The target was a CobE/GbiG C-terminal domain-containing protein from Kushneria, modelled with this sequence: MEQWMAVPRPAHRHMPSHVRMSSDPCGHDTSNIPIALGVGCRRDCPPEVLMQLVTDMLTRTGLHPDQITLVATLVGRQHEVAMTSLAKAWGCPLMAFPAEALRESEPAMSQTSDTTRRLHGVPGVAEAAALAAIRAHCDAPARLLVARQQCDRATCALAVPNATTNISRHPLFRRFS

The starting design was a 64-residue minibinder: QRDFLFLFGEPGDWGEMSPEEKAAMRRQMRQMVRENQPEMLAQRREYRRRRARERGEPPDDAAA

Predicted starting complex, target first:
Amino acid sequence: MEQWMAVPRPAHRHMPSHVRMSSDPCGHDTSNIPIALGVGCRRDCPPEVLMQLVTDMLTRTGLHPDQITLVATLVGRQHEVAMTSLAKAWGCPLMAFPAEALRESEPAMSQTSDTTRRLHGVPGVAEAAALAAIRAHCDAPARLLVARQQCDRATCALAVPNATTNISRHPLFRRFS
Amino acid sequence: QRDFLFLFGEPGDWGEMSPEEKAAMRRQMRQMVRENQPEMLAQRREYRRRRARERGEPPDDAAA
């Protein structure tokens, strides 16, 4: 049995119209700098394939898995075992965005795929989902931290709030188990 | 063990939502993430302990 913490449909006719964003919740000294991991995968992608791709990206860029705040993908992929296994392993929320929300990421993307646009109606999954997750989490513009990485069956990318100026990194390769 | 899955609307609904409705949905998501962050971090710590045991590594002191 599983419990989902789905974001409910807006209260519909009851969504508070007077609620205001009175502060910038991201990039402040009061919280960790959020880093969103965007992921895409083919149907039935083995969990170890996606995990290896992401781990390799983090190692190459001097980032630790504990720095990842959110995992995001396209609606329809959230039930792939690779996706749920990754999110569970890292204790991160898994966010699934409809294609329309992912298309809003296009101005900030580093690359797009005509094939992905034709097959899925989005300019690309990994970069678009990472950017969308930051916009949703921080209510702020997003930028890529790491552009799309890929293997045969999976893709990943990282995004942060656009205003982010410093990310803790280890300039030399360093292993933590 | 809990999965923390957030669905950002159903397919087709996003384009019909006003900017204000989208902002409210994002606020709800942020609040739910914030409220569950301690449990999510605890799950991460437990996963790391289990992986360390499977590799024969000593427990992480920082898990307190």
């Amino acid at each position: 049995m599983e419990q989902w913490m789905a974001v409910p449909r807006p209260a519909h006719r009851h969504m508070p119209s007077h609620v205001r964003m009175s502060s910038d919740p991201c990039g402040h000294d009061t919280s960790n700098i959020p880093i969103a991991l965007g992921v895409g995968c083919r149907r039935d992608c083995p969990p170890e394939v996606l995990m290896q791709l992401v781990t390799d990206m983090l190692t190459r860029t001097g980032l630790h898995p504990d720095q990842i705040t959110l995992v995001a993908t396209l609606v329809g992929r959230q039930h792939e075992v690779a996706m749920t296994s990754l999110a569970k392993a890292w204790g991160c929320p898994l966010m699934a965005f409809p294609a329309e929300a992912l298309r809003e990421s296009e101005p900030a993307m580093s690359q797009t795929s005509d094939t992905t646009r034709r097959l899925h109606g989005v300019p690309g999954v990994a970069e678009a989902a990472a950017l969308a997750a930051i916009r949703a989490h921080c209510d702020a513009p997003a930028r890529l931290l790491v552009a799309r990485q890929q293997c045969d069956r999976a893709t990943c990318a990282l995004a942060v709030p656009n205003a982010t100026t410093n990310i803790s990194r280890h300039p030399l390769f360093r292993r933590f188990s | 063990q809990r999965d923390f899955l957030f669905l950002f609307g159903e397919p087709g609904d996003w384009g019909e939502m006003s900017p204000e409705e989208k902002a409210a949905m994002r606020r709800q998501m942020r609040q739910m993430v914030r409220e569950n962050q301690p449990e999510m971090l605890a799950q991460r710590r437990e996963y790391r302990r289990r992986r360390a045991r499977e590799r024969g590594e000593p427990p992480d002191d920082a898990a307190a």

The site centred on a target strand, Leu94 to Phe97, and the helices and loops around it. In the starting model, a short binder strand paired with this strand, while a long binder helix ran past target residues Glu104, His137, Pro93 and Asp66. None of these binders was made or assayed; all structures and binding effects were predicted. Each variant carried one replacement in the binder and was compared with the reference, the best design up to that point.

## Variant 1: Arg48Lys

Binder Arg48, in the helix, lay against target Asp66 and formed a salt bridge with it. The Arg48Lys variant was predicted to bind about as well as the reference and was not retained. Lysine kept the salt bridge without the packing, suggesting that the positive charge was what mattered.

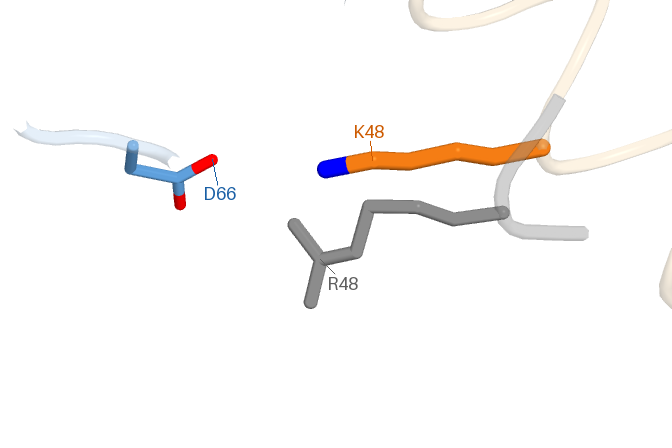
Arg48Lys beside target Asp66, with the old side chain in gray, the new one in orange and the target in blue. These views use one predicted model apiece and draw its polar contacts as dashes; the text counts only contacts that most of the models share.

## Variant 2: Phe6Tyr

In the binder strand, Phe6 contacted target Met5, Val7 and Pro93 and made backbone hydrogen bonds with Leu94 and Ala96. Predicted affinity for Phe6Tyr was compromised. The variant could not be placed reliably on the target, perhaps because these nonpolar surroundings were closely fitted to an unsubstituted phenyl ring.

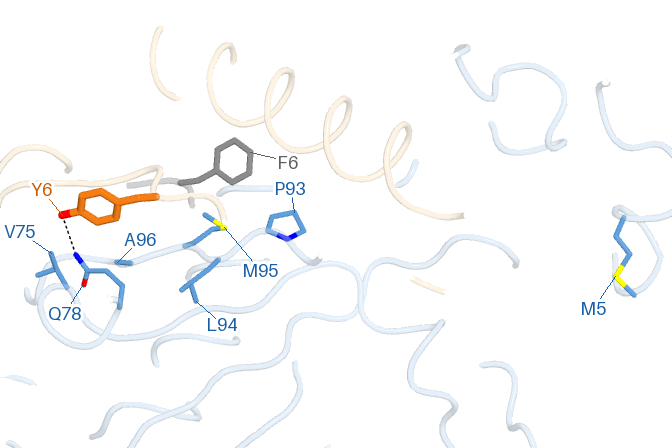
Phe6Tyr with target Met5 and Pro93 to Ala96.

## Variant 3: Phe8Ile

Binder Phe8, in the loop after the strand, rested on target Phe97 and Ala136 and shared a backbone hydrogen bond with Ala96. Modelling suggested that Phe8Ile hindered recognition of the target. No dependable binding mode emerged. A shorter, branched side chain may have failed to cover the surface occupied by the flat ring.

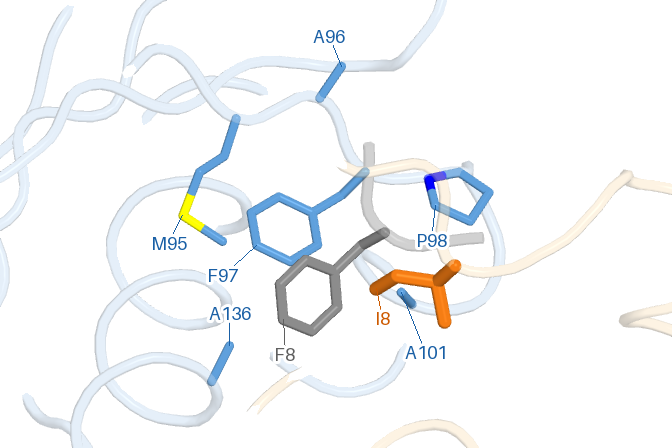
Phe8Ile near target Ala96, Phe97 and Ala136.

## Variant 4: Arg30Leu

Arg30, in the binder helix, leaned against target His137. The Arg30Leu variant was computed to be a weaker binder than the reference. Its placement was uncertain, so new contacts could not be assigned, but the loss of arginine's reach or charge was a plausible cause.

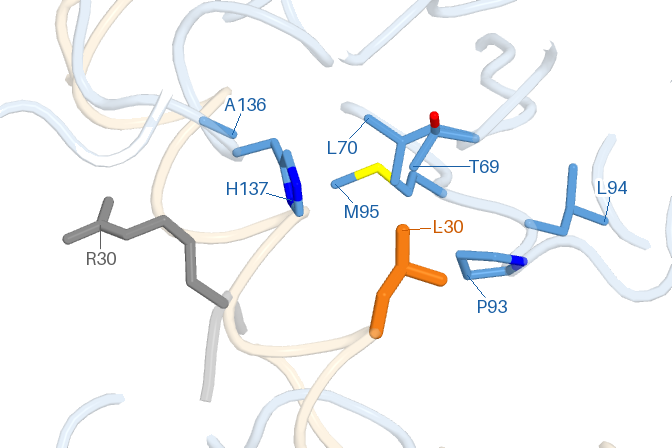
Arg30Leu, superposed on the reference pose, near target Ala136 and His137.

## Variant 5: Arg30Tyr

The same binder arginine, next to target His137, was replaced with tyrosine. Modelled affinity for Arg30Tyr was reduced, and the bound arrangement was again unresolved. Neither an aliphatic nor an aromatic residue substituted for arginine, consistent with a preference for a flexible, positive side chain near target Asp139.

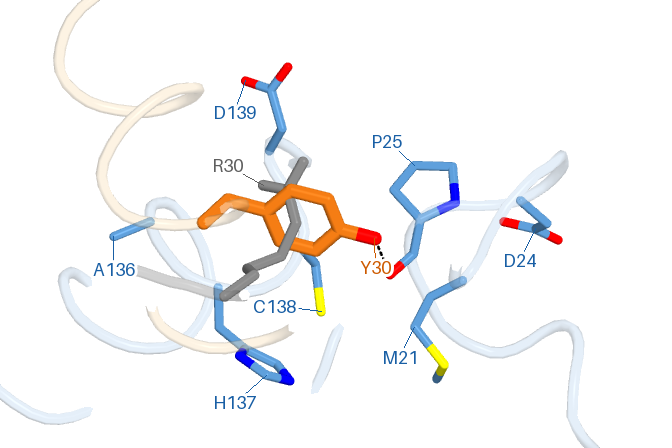
Arg30Tyr with target Ala136 to Asp139.

## Variant 6: Met32Arg

Binder Met32, also in the helix, touched target Met5. The model suggested that Met32Arg had little effect on recognition, and the reference was kept. Arginine found no stable partner, the binder shifted, and binder residues 4 to 6 lost contacts with target Trp4 and Met5. That packing on the target's N-terminal segment therefore appeared dispensable.

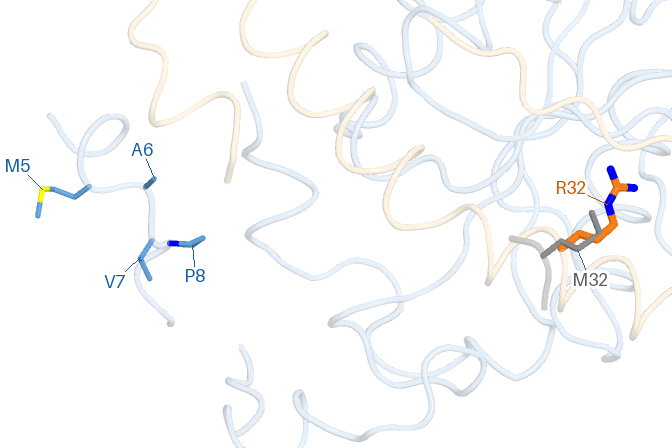
Met32Arg alongside target Met5 to Pro8.

## Variant 7: Trp14Phe

From a binder loop, Trp14 covered Glu100, Ala101 and Glu104 of a target helix and hydrogen-bonded to Glu104. The Trp14Phe variant was predicted to bind more weakly than the reference. It yielded no well-defined complex. Phenylalanine is smaller and lacks the indole NH donor, and either difference could have been responsible.

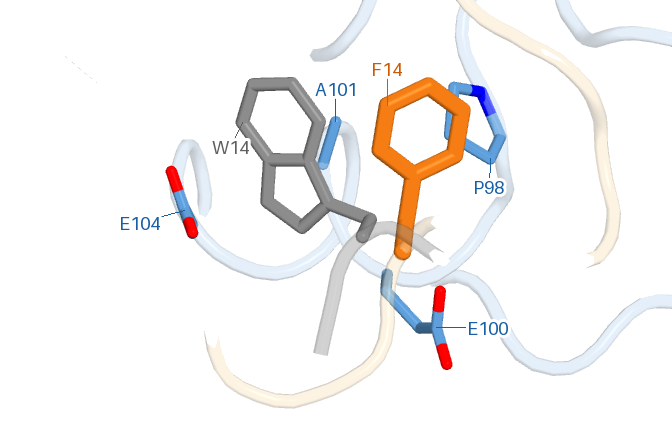
Trp14Phe, superposed on the reference pose, with target Glu100, Ala101 and Glu104.

## Variant 8: Phe6Val

Valine replaced binder Phe6, the strand residue lying against target Met5, Val7 and Pro93. Computed affinity for Phe6Val was diminished, and no trustworthy pose was obtained. Valine generally suits strands, so this result and that of tyrosine pointed to a need for phenylalanine's particular size and nonpolar character.

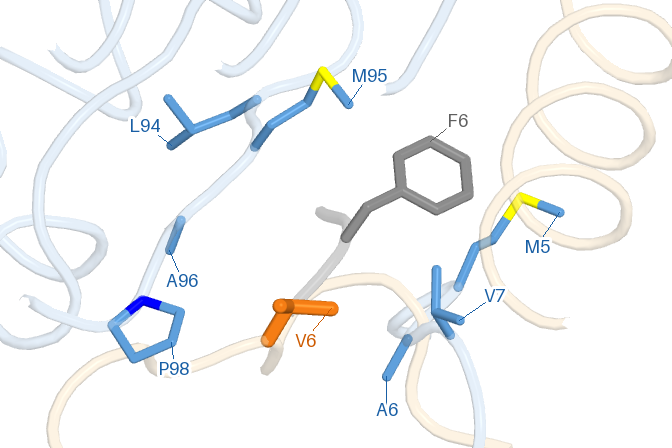
Phe6Val, superposed on the reference pose, near target Met5, Val7 and Leu94 to Ala96.

## Variant 9: Glu20Tyr

Glu20, in the binder helix, had no persistent contact with the target. Modelling indicated that Glu20Tyr left recognition essentially unchanged, and it was not adopted. Tyrosine met target His14 and hydrogen-bonded to the backbone of Met15. Among other changes, binder Arg44 lost hydrogen bonds to the target backbone at Asp66 and Ile68, so gains and losses may have cancelled.

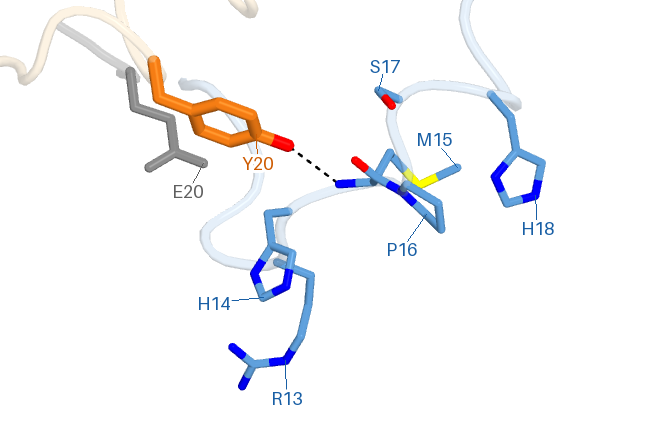
Glu20Tyr beside target His14 and Met15.

## Variant 10: Asp3Val

Asp3, in the binder's N-terminal loop, formed a salt bridge with target Lys88 but sat near the like charge of target Glu2. The Asp3Val variant was predicted to be a far stronger binder and became the reference. Valine nestled against target Thr84, Lys88 and Leu94, and binder Met40 gained contact with target Gly91. Nonpolar packing and relief of charge repulsion probably outweighed the lost salt bridge.

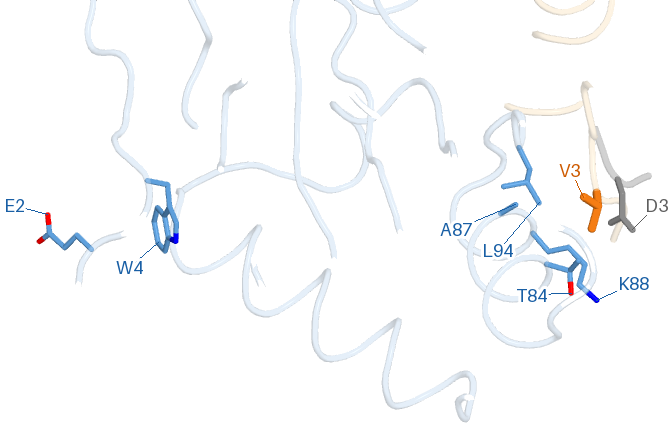
Asp3Val among target Glu2, Thr84, Lys88 and Leu94.

## Variant 11: Arg2Lys

The adjacent binder residue, Arg2, only grazed target Lys88. Predicted affinity for Arg2Lys was essentially unaltered, and arginine was kept. Lysine made only marginal contacts with target Gln3, Trp4, Met5 and Lys88, as might be expected of a conservative change at the periphery.

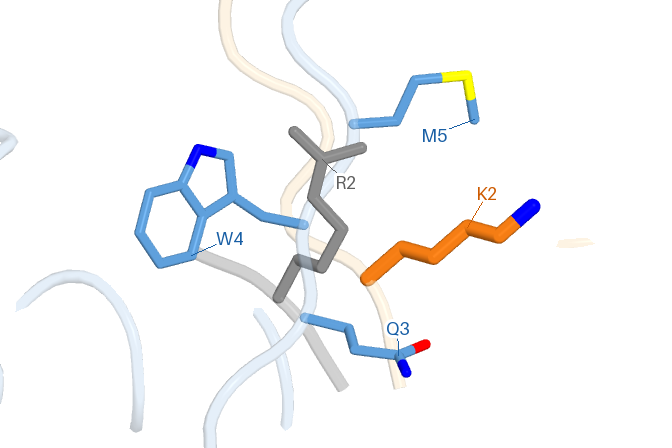
Arg2Lys near target Gln3, Trp4 and Met5.

## Variant 12: Arg48Leu

Binder Arg48, still salt-bridged to target Asp66, was replaced with leucine. The model suggested that Arg48Leu severely hindered recognition. Leucine scarcely reached target His64 and Asp66, and the salt bridge disappeared, as did a hydrogen bond from binder Gln43 to the backbone of target Lys88. New hydrogen bonds elsewhere evidently did not compensate. Given the earlier tolerance of lysine, loss of charge was the likely cause.

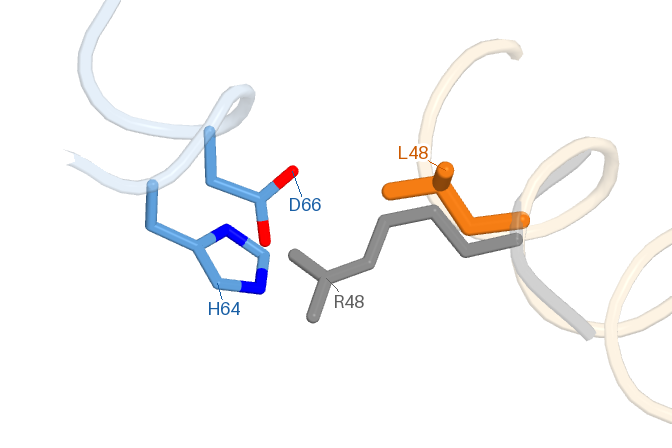
Arg48Leu with target His64 and Asp66, the earlier binder superposed on the variant's pose.

## Variant 13: Leu7Tyr

Leu7, in the binder strand, lightly brushed target Gln78 and Ala96. The Leu7Tyr variant was modelled as a weaker binder than the reference. Tyrosine contacted target Ala96 and made a backbone hydrogen bond with target Val7, but binder Val33, Met40 and Gln43 lost interactions with target Pro93, Gly91 and Lys88, respectively. Accommodating the larger ring may have loosened the seating of the helix.

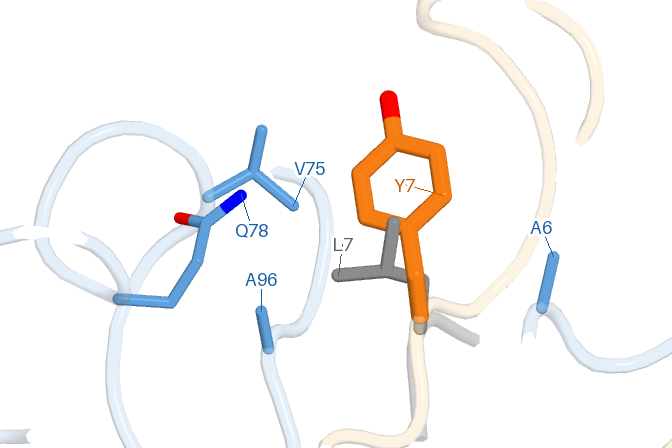
Leu7Tyr with target Val75, Gln78 and Ala96, the earlier binder superposed on the variant's pose.

## Variant 14: Leu7Ser

Binder Leu7, with its faint contacts to target Gln78 and Ala96, was next replaced with serine. Computed affinity for Leu7Ser was improved, and it joined Asp3Val in the reference. Serine itself only skimmed target Val75 and Ala96, but binder Pro11 now met target Val75, and binder Arg30 formed a salt bridge with target Asp139. The benefit seemed indirect, with a smaller residue allowing other parts of the binder to settle.

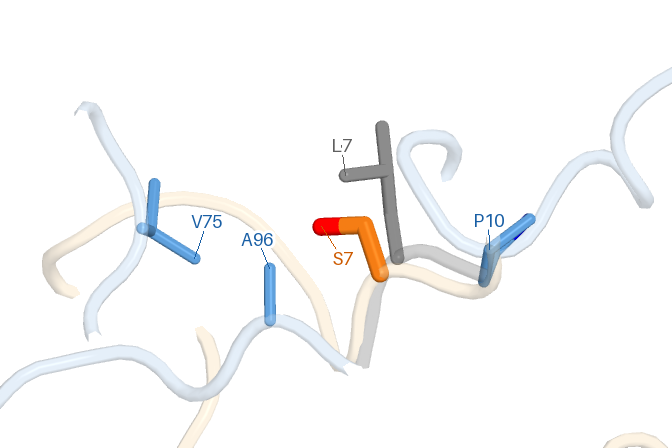
Leu7Ser with target Pro10, Val75 and Ala96, the earlier binder superposed on the variant's pose.

## Variant 15: Arg44Phe

Arg44, in the binder helix, hydrogen-bonded to the target backbone at Asp66, Ile68 and Trp90, lay against Asp66 and Trp90, and formed a salt bridge with Asp66. Modelling suggested that Arg44Phe greatly impaired recognition. No reliable complex was found, probably because a phenyl ring could supply neither the hydrogen bonds nor the charge of the guanidinium group.

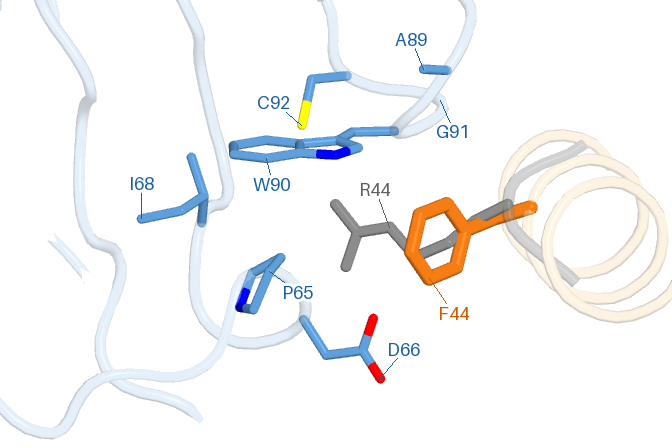
Arg44Phe, superposed on the reference pose, with target Asp66, Ile68 and Trp90.

## Variant 16: Met29Phe

Binder Met29 projected from the helix onto target Met95, Ala136 and His137. The Met29Phe variant was predicted to bind more strongly than the reference and was carried forward. The binder shifted, and the ring contacted target Leu70 and Pro93 as well as Met95 and His137, giving up Ala136. A broader, more rigid side chain probably filled this largely hydrophobic patch better.

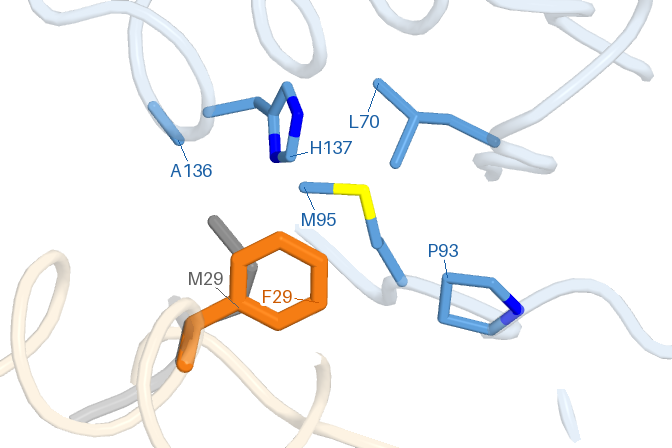
Met29Phe among target Leu70, Pro93, Met95, Ala136 and His137.

## Final design

The best design combined Asp3Val, Leu7Ser and Met29Phe. It had a confidently modelled interface and was predicted to bind far better than the starting design.

Its sequence was: QRVFLFSFGEPGDWGEMSPEEKAAMRRQFRQMVRENQPEMLAQRREYRRRRARERGEPPDDAAA

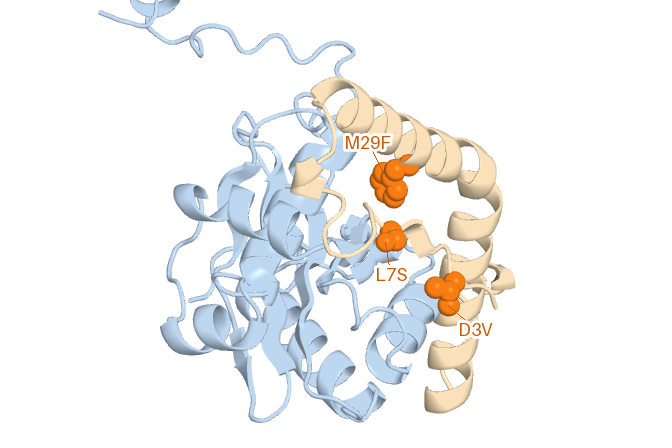
The final complex, with the target in pale blue, the binder in pale orange and the side chains introduced by Asp3Val, Leu7Ser and Met29Phe as orange spheres.

## What the predictions favored

The predictions favored a binder that paired its backbone with target Leu94 and Ala96 and surrounded this pairing with nonpolar side chains. These included valine at binder position 3, against target Thr84, Lys88 and Leu94, and phenylalanine at binder positions 6, 8 and 29. A small residue was preferred at position 7, and tryptophan at position 14, where it could both cover and hydrogen-bond to target Glu104.

Positive side chains on the binder helix flanked this centre: arginine at position 30 near target His137 and Asp139, arginine at 44 to engage the target backbone, and arginine or lysine at 48 opposite target Asp66. The replacements tried at binder positions 2, 20 and 32 made little predicted difference. The models argued against aspartate at position 3, a bulky ring at 7, departures from the original aromatic residues at 6, 8 and 14, and uncharged replacements at 30, 44 or 48.